Client: The target is the phosphocarrier protein HPr, from the Terrabacteria group: MKETTVMVNNKVGLHARPASLFVQAAAKYSSNIQVSCKDPDTKELREANAKSILGVLTLGVFQGMDITIKADGEDEAQAVEVLAELVKNNFGED

The starting nanobody, numbered sequentially like the target, is: QVQLQESGGGLVQPGGSLRLSCAASGTAIDDLSMGWYRQAPGKERELVASIVLEDYTKYAESVEGRFTISRDNVKNTLYLQMNSLKPEDTAMYYCRDFNYGSWGQGTQVTVSS

Structure prediction before any mutation:
């Protein structure tokens, strides 16, 4: 299992097109991939399957939040690396 | 950014109904993941209902079957229809946007005989 934590810095967070791009990228890997966050206001812990658009949208990740990406499978290292880079590059948006 | 303002709270008897409104400005809400939270005195804020995409909704177990979240994209307004109200529903109700992390100011709901 591989995991990493990255900050979401794009303006719309993990919603709309960024969420779709994240889910599409996650779907390319055979690993089981979970994404989690902690609400900075309510302290609520939320987790979702990274390959589920409804799950990702329900996470409620906005700009400035950290997310933790966990991958478990044959391609876990590549999955974590690519998804973390997608987040770090603001999904090609600013 | 989005600015949110709740209205529609008030005093109601047990078994009654209220419809809360959350007027949004600054951006259209049709793209936003949104929800209603409530906070009773001495308690943490709790998620009551959320809506993502057009009509994908989720509810807290304590309100399922009694509350309905919806939105009107033309009026740019999020709603919470609250039916069969109980004293334990007494709380300050907050509208929240999950894309920007914005909160409204809150509207008080009091369920009392």

Consultant: Every structure and binding outcome here is a prediction, with no affinity measurement behind it.

Client: What happens with S33D and V52I in the nanobody?

Consultant: In CDR1, S33 grazes target H15 and L57, while V52 in CDR2 rests against target L57 and T58. The pair is predicted to impair binding. No reliable pose emerges; the added charge or the extra bulk could be responsible.

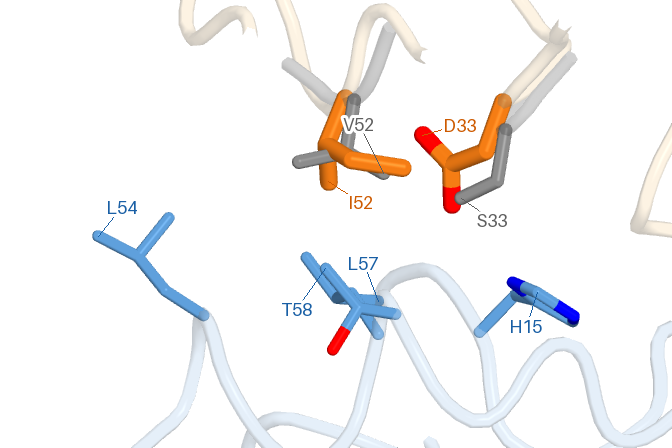
S33D and V52I near target H15, L54, L57 and T58, with old side chains gray, new ones orange and target residues blue. Only one of the repeated predictions is pictured each time, with dashes for its possible hydrogen bonds; a bond that most other predictions lack is treated as absent in the text.

Client: What about A28D?

Consultant: This CDR1 alanine has no lasting contact with HPr. Predicted binding is essentially unchanged. The aspartate makes none either, which probably explains the indifference.

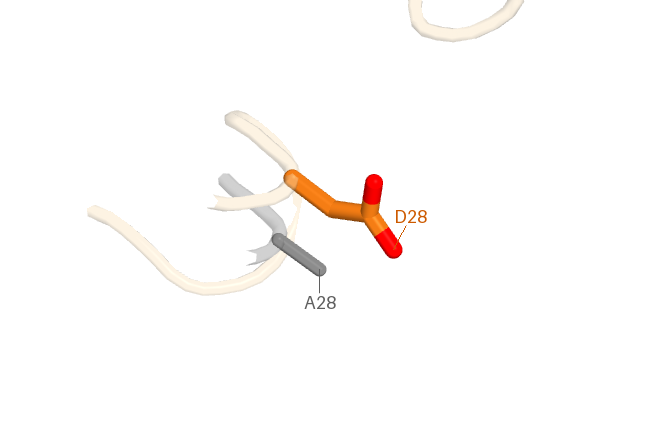
A28D, with no target residue close enough to draw.

Client: And F98V with Y100Q, in CDR3?

Consultant: F98 lies against target G60 and hydrogen-bonds through its backbone to target H15; Y100 brushes target F62. This mutant is less likely to bind, by the model. Both side-chain contacts persist, but the hydrogen bond goes. Losing the aromatic rings may loosen the loop, though neither swap is isolated.

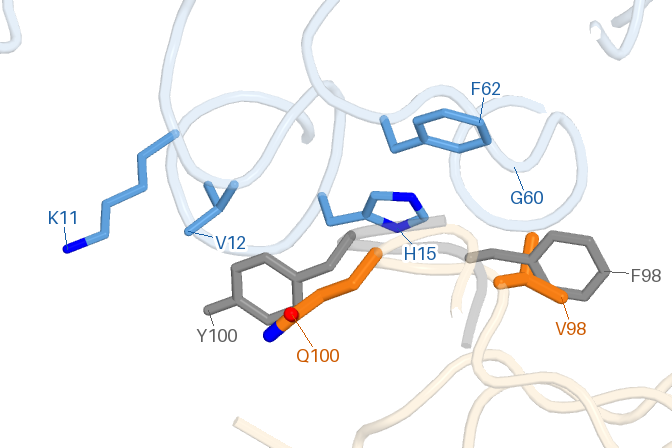
F98V and Y100Q near target H15, G60 and F62.

Client: How does S33R do?

Consultant: It replaces the serine skimming target H15 and L57, and is predicted to weaken binding. The arginine meets target T58 and hydrogen-bonds to its backbone, but also approaches target R46. Repulsion between the positive charges may outweigh the gains.

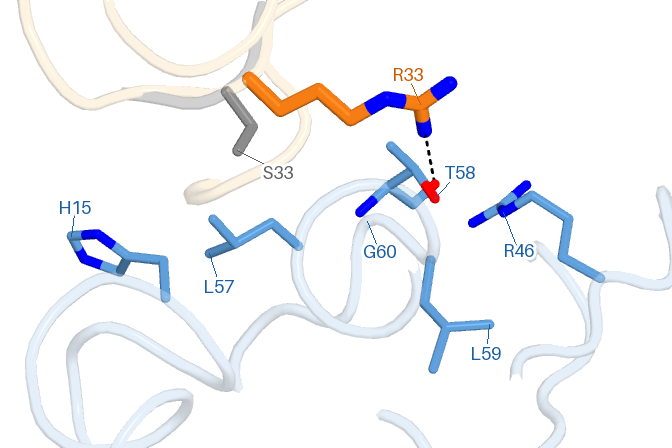
S33R beside target R46, L57 and T58.

Client: Suppose we combine K58H and R96N?

Consultant: The nanobody's K58, in CDR2, just reaches target T58, while R96 in CDR3 forms salt bridges with target D39 and D41. The combination is predicted to impair binding severely, leaving no dependable pose. The lost salt bridges are the likelier cause, although K58H may contribute.

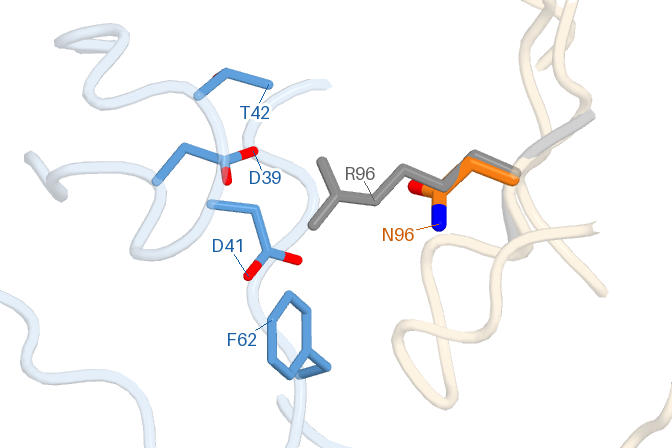
R96N near target D39 and D41, overlaid on the earlier design's pose.

Client: What about Y56S with R96S?

Consultant: Y56 in CDR2 leans on target L54, and R96 pairs with the two target aspartates. By the model, this mutant is far less likely to bind, and its placement is uncertain. Serines probably replace neither the hydrophobic contact nor the charge pairing, but the two losses can't be separated.

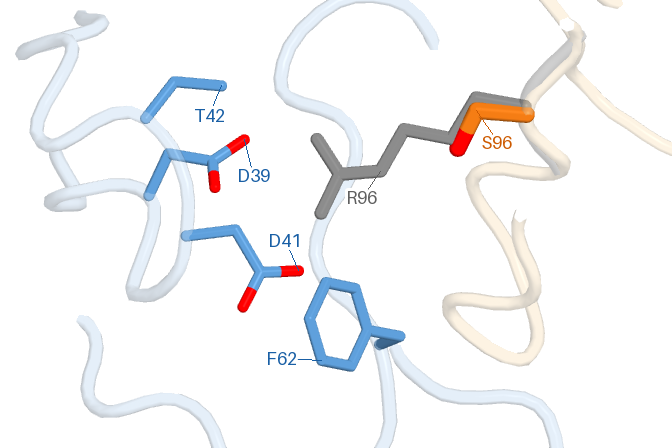
R96S near target D39 and D41, superimposed on the earlier design's pose.

Client: And S33N?

Consultant: Again the serine has only glancing contact with target H15 and L57. This swap is predicted to improve binding, so it enters the incumbent, our best design so far. Asparagine hydrogen-bonds to the backbone of target L57, apparently gaining reach without bringing a charge.

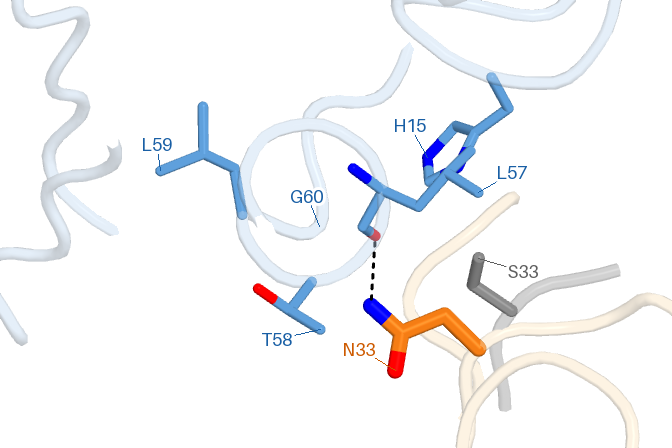
S33N beside target H15, L57 and T58.

Client: What does G101L do?

Consultant: This CDR3 glycine lightly touches target D41 and F62. Leucine is predicted to weaken binding sharply, with no convincing pose. A branched hydrophobic side chain may crowd the site or sit poorly beside the aspartate.

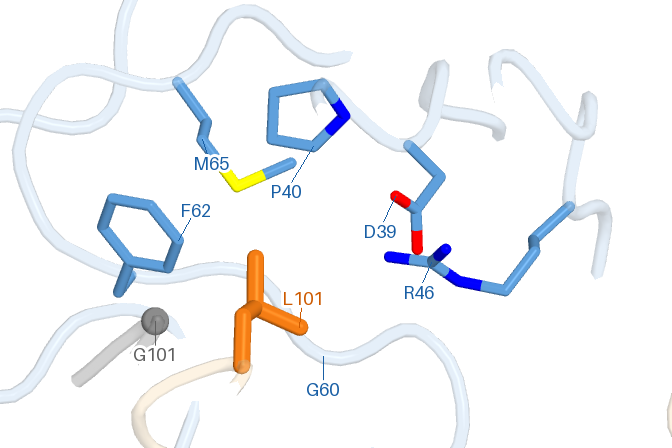
G101L near target D39, P40 and F62.

Client: How about N33Y with Y100H?

Consultant: N33 holds the hydrogen bond to target L57's backbone, and Y100 grazes target F62. Together the swaps are predicted to strengthen binding, and both join the incumbent. Y33 lies against target T58 and G60, H100 still only brushes F62, and the nanobody's V52 loses contact with L57. The ring's broad surface may more than repay the lost hydrogen bond, but credit belongs to the pair.

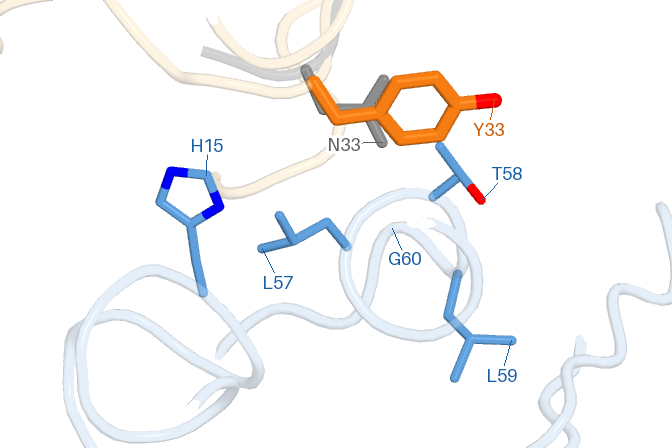
N33Y beside target L57, T58 and G60.

Client: And R96E?

Consultant: In the incumbent, R96 bridges to target D39 and D41 while sitting near the like-charged target R46. Reversing its charge is predicted to impair binding drastically, and no trustworthy pose remains. Repulsion from two aspartates probably overwhelms any attraction to R46.

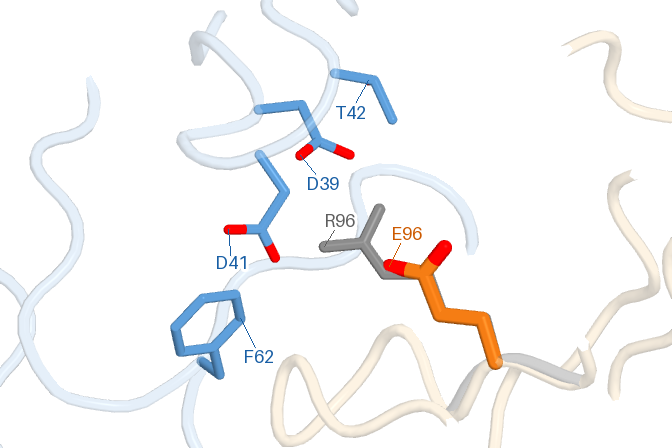
R96E near target D39 and D41, placed on the earlier design's pose.

Client: What of Y33H with F98N?

Consultant: Both rings rest on target G60, and Y33 also covers target T58. The mutant is much less likely to bind, by the model, which cannot place it reliably. Smaller, more polar side chains may cover this patch poorly, though either swap could dominate.

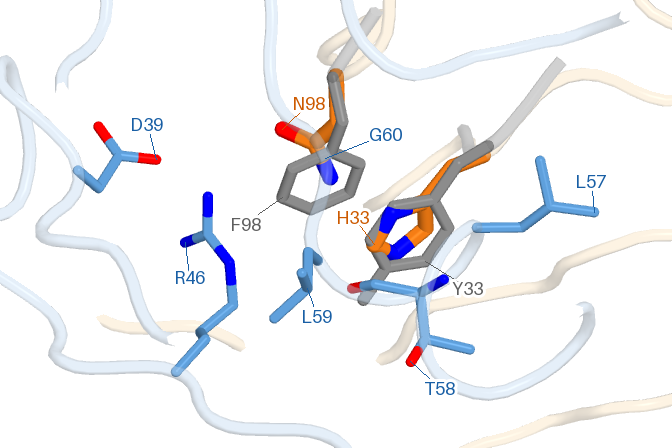
Y33H and F98N near target R46, T58 and G60.

Client: And R96T with N99F?

Consultant: R96 supplies the salt bridges, while N99 in CDR3 nestles against target H15 and hydrogen-bonds to it. These swaps are predicted to weaken binding greatly, without a settled pose. Losing the arginine might suffice, so this says little about phenylalanine at 99.

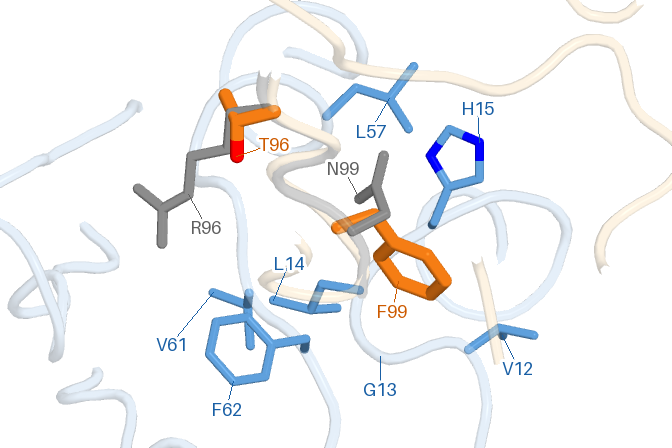
R96T and N99F on the earlier design's pose, with target V12, H15 and F62 among the residues drawn.

Client: How does G101K fare?

Consultant: The glycine makes only slight contact with target D41 and F62. Lysine is predicted to impair binding. It settles against F62 but forms no salt bridge with D41, so its charge may go unrewarded while the loop loses glycine's flexibility.

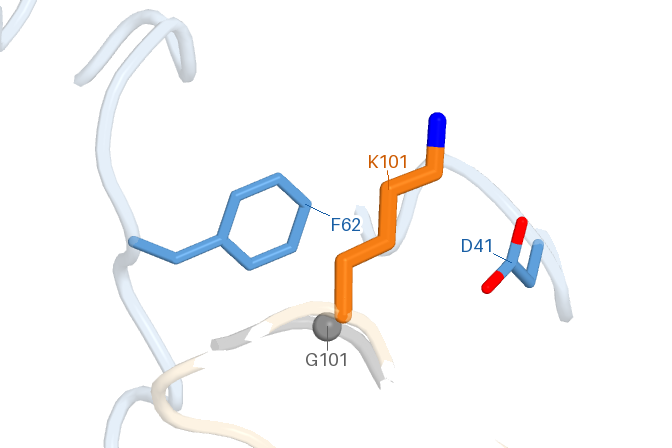
G101K beside target D41 and F62.

Client: What about G101L, now that the incumbent carries Y33 and H100?

Consultant: The glycine still skims target D41 and F62. Leucine again makes binding far less likely, by the model, with no credible pose. The mismatch therefore seems independent of those two swaps.

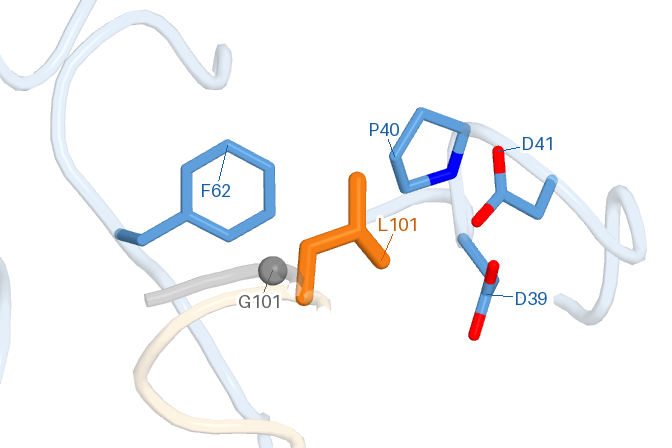
G101L near target D39, P40, D41 and F62.

Client: And R96I?

Consultant: It replaces the partner of target D39 and D41, and is predicted to weaken binding profoundly. No firm pose is found. Isoleucine removes the charge without reversing it, which suggests that the salt bridges themselves matter.

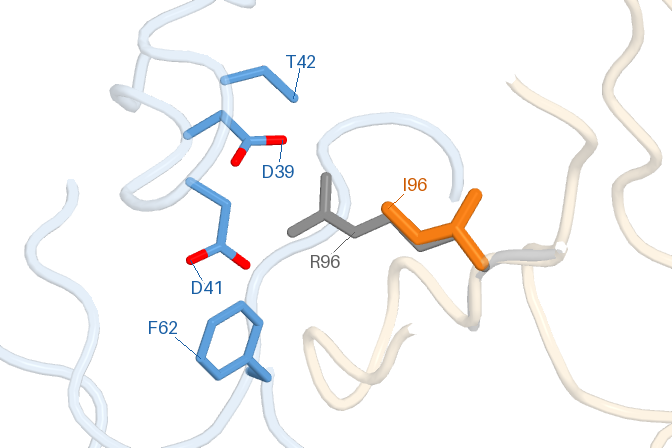
R96I near target D39 and D41, laid over the earlier design's pose.

Client: What happens with G101R?

Consultant: Starting from the glycine's faint contact with target D41 and F62, arginine is predicted to improve binding and joins the incumbent. It lies along target P40, D41 and F62 and forms a salt bridge with D41; the nanobody's framework Y37 also gains contact with target E44. Arginine's longer reach and flat, charged tip may allow the pairing that lysine misses.

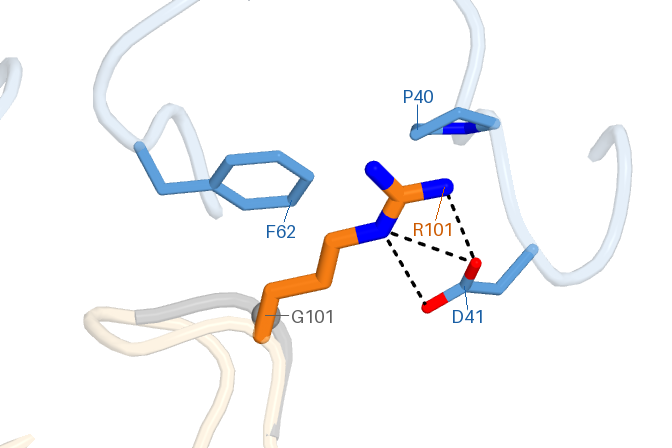
G101R beside target P40, D41 and F62.

Client: And R101W?

Consultant: R101 has that salt bridge to target D41, plus its contacts with P40 and F62. Tryptophan is predicted to impair binding heavily, and the pose becomes unreliable. As with leucine, hydrophobic bulk seems a poor match beside the aspartate.

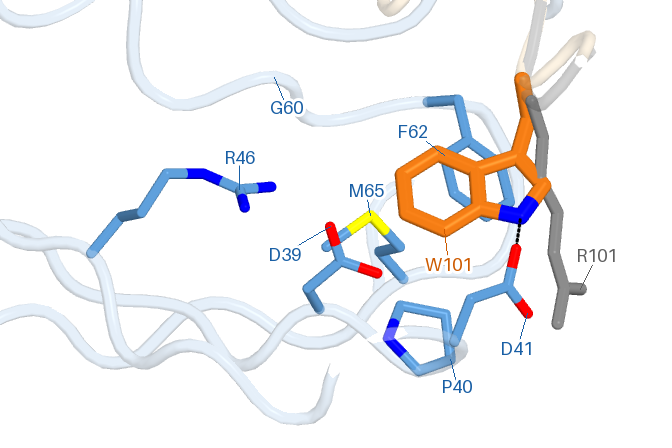
R101W near target P40, D41 and F62.

Client: Which design comes out best overall?

Consultant: The one carrying S33Y, Y100H and G101R, which has a confidently modelled interface and is far more likely to bind than the start, by the model: QVQLQESGGGLVQPGGSLRLSCAASGTAIDDLYMGWYRQAPGKERELVASIVLEDYTKYAESVEGRFTISRDNVKNTLYLQMNSLKPEDTAMYYCRDFNHRSWGQGTQVTVSS

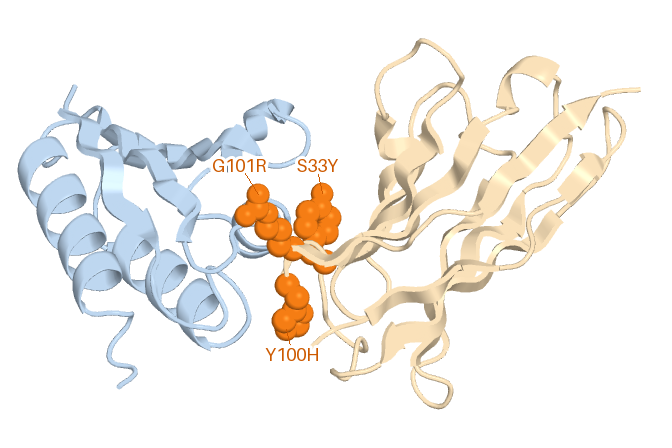
The final complex, with the target pale blue, the nanobody pale orange and side chains that differ from the start as orange spheres.

Client: So what does this target want from a binder?

Consultant: Above all, the predictions favor arginines facing target D39 and D41. The nanobody's R96 pairs with both, and every mutant lacking it is predicted to bind far more weakly. R101 adds another salt bridge to D41 while covering target P40 and F62. Framework W103 and Y37 support this region, both touching target T42 and hydrogen-bonding to D41 and E44 respectively.

Around target T58 and G60, the predictions favor aromatic rings at nanobody positions 33 and 98, though that evidence comes from paired swaps; neutral asparagine also helps at 33. The nanobody's V52, L53 and Y56 offer hydrophobic surfaces to target T58, L57 and L54 respectively, while N99 and the backbone of D31 meet target H15. None of those five is changed alone, so their individual worth is uncertain.

The predictions argue against replacing R96, against arginine at 33 near target R46, and against leucine, tryptophan or lysine at 101. Even beside an acidic patch, a positive charge seems to help only when it can reach its partner.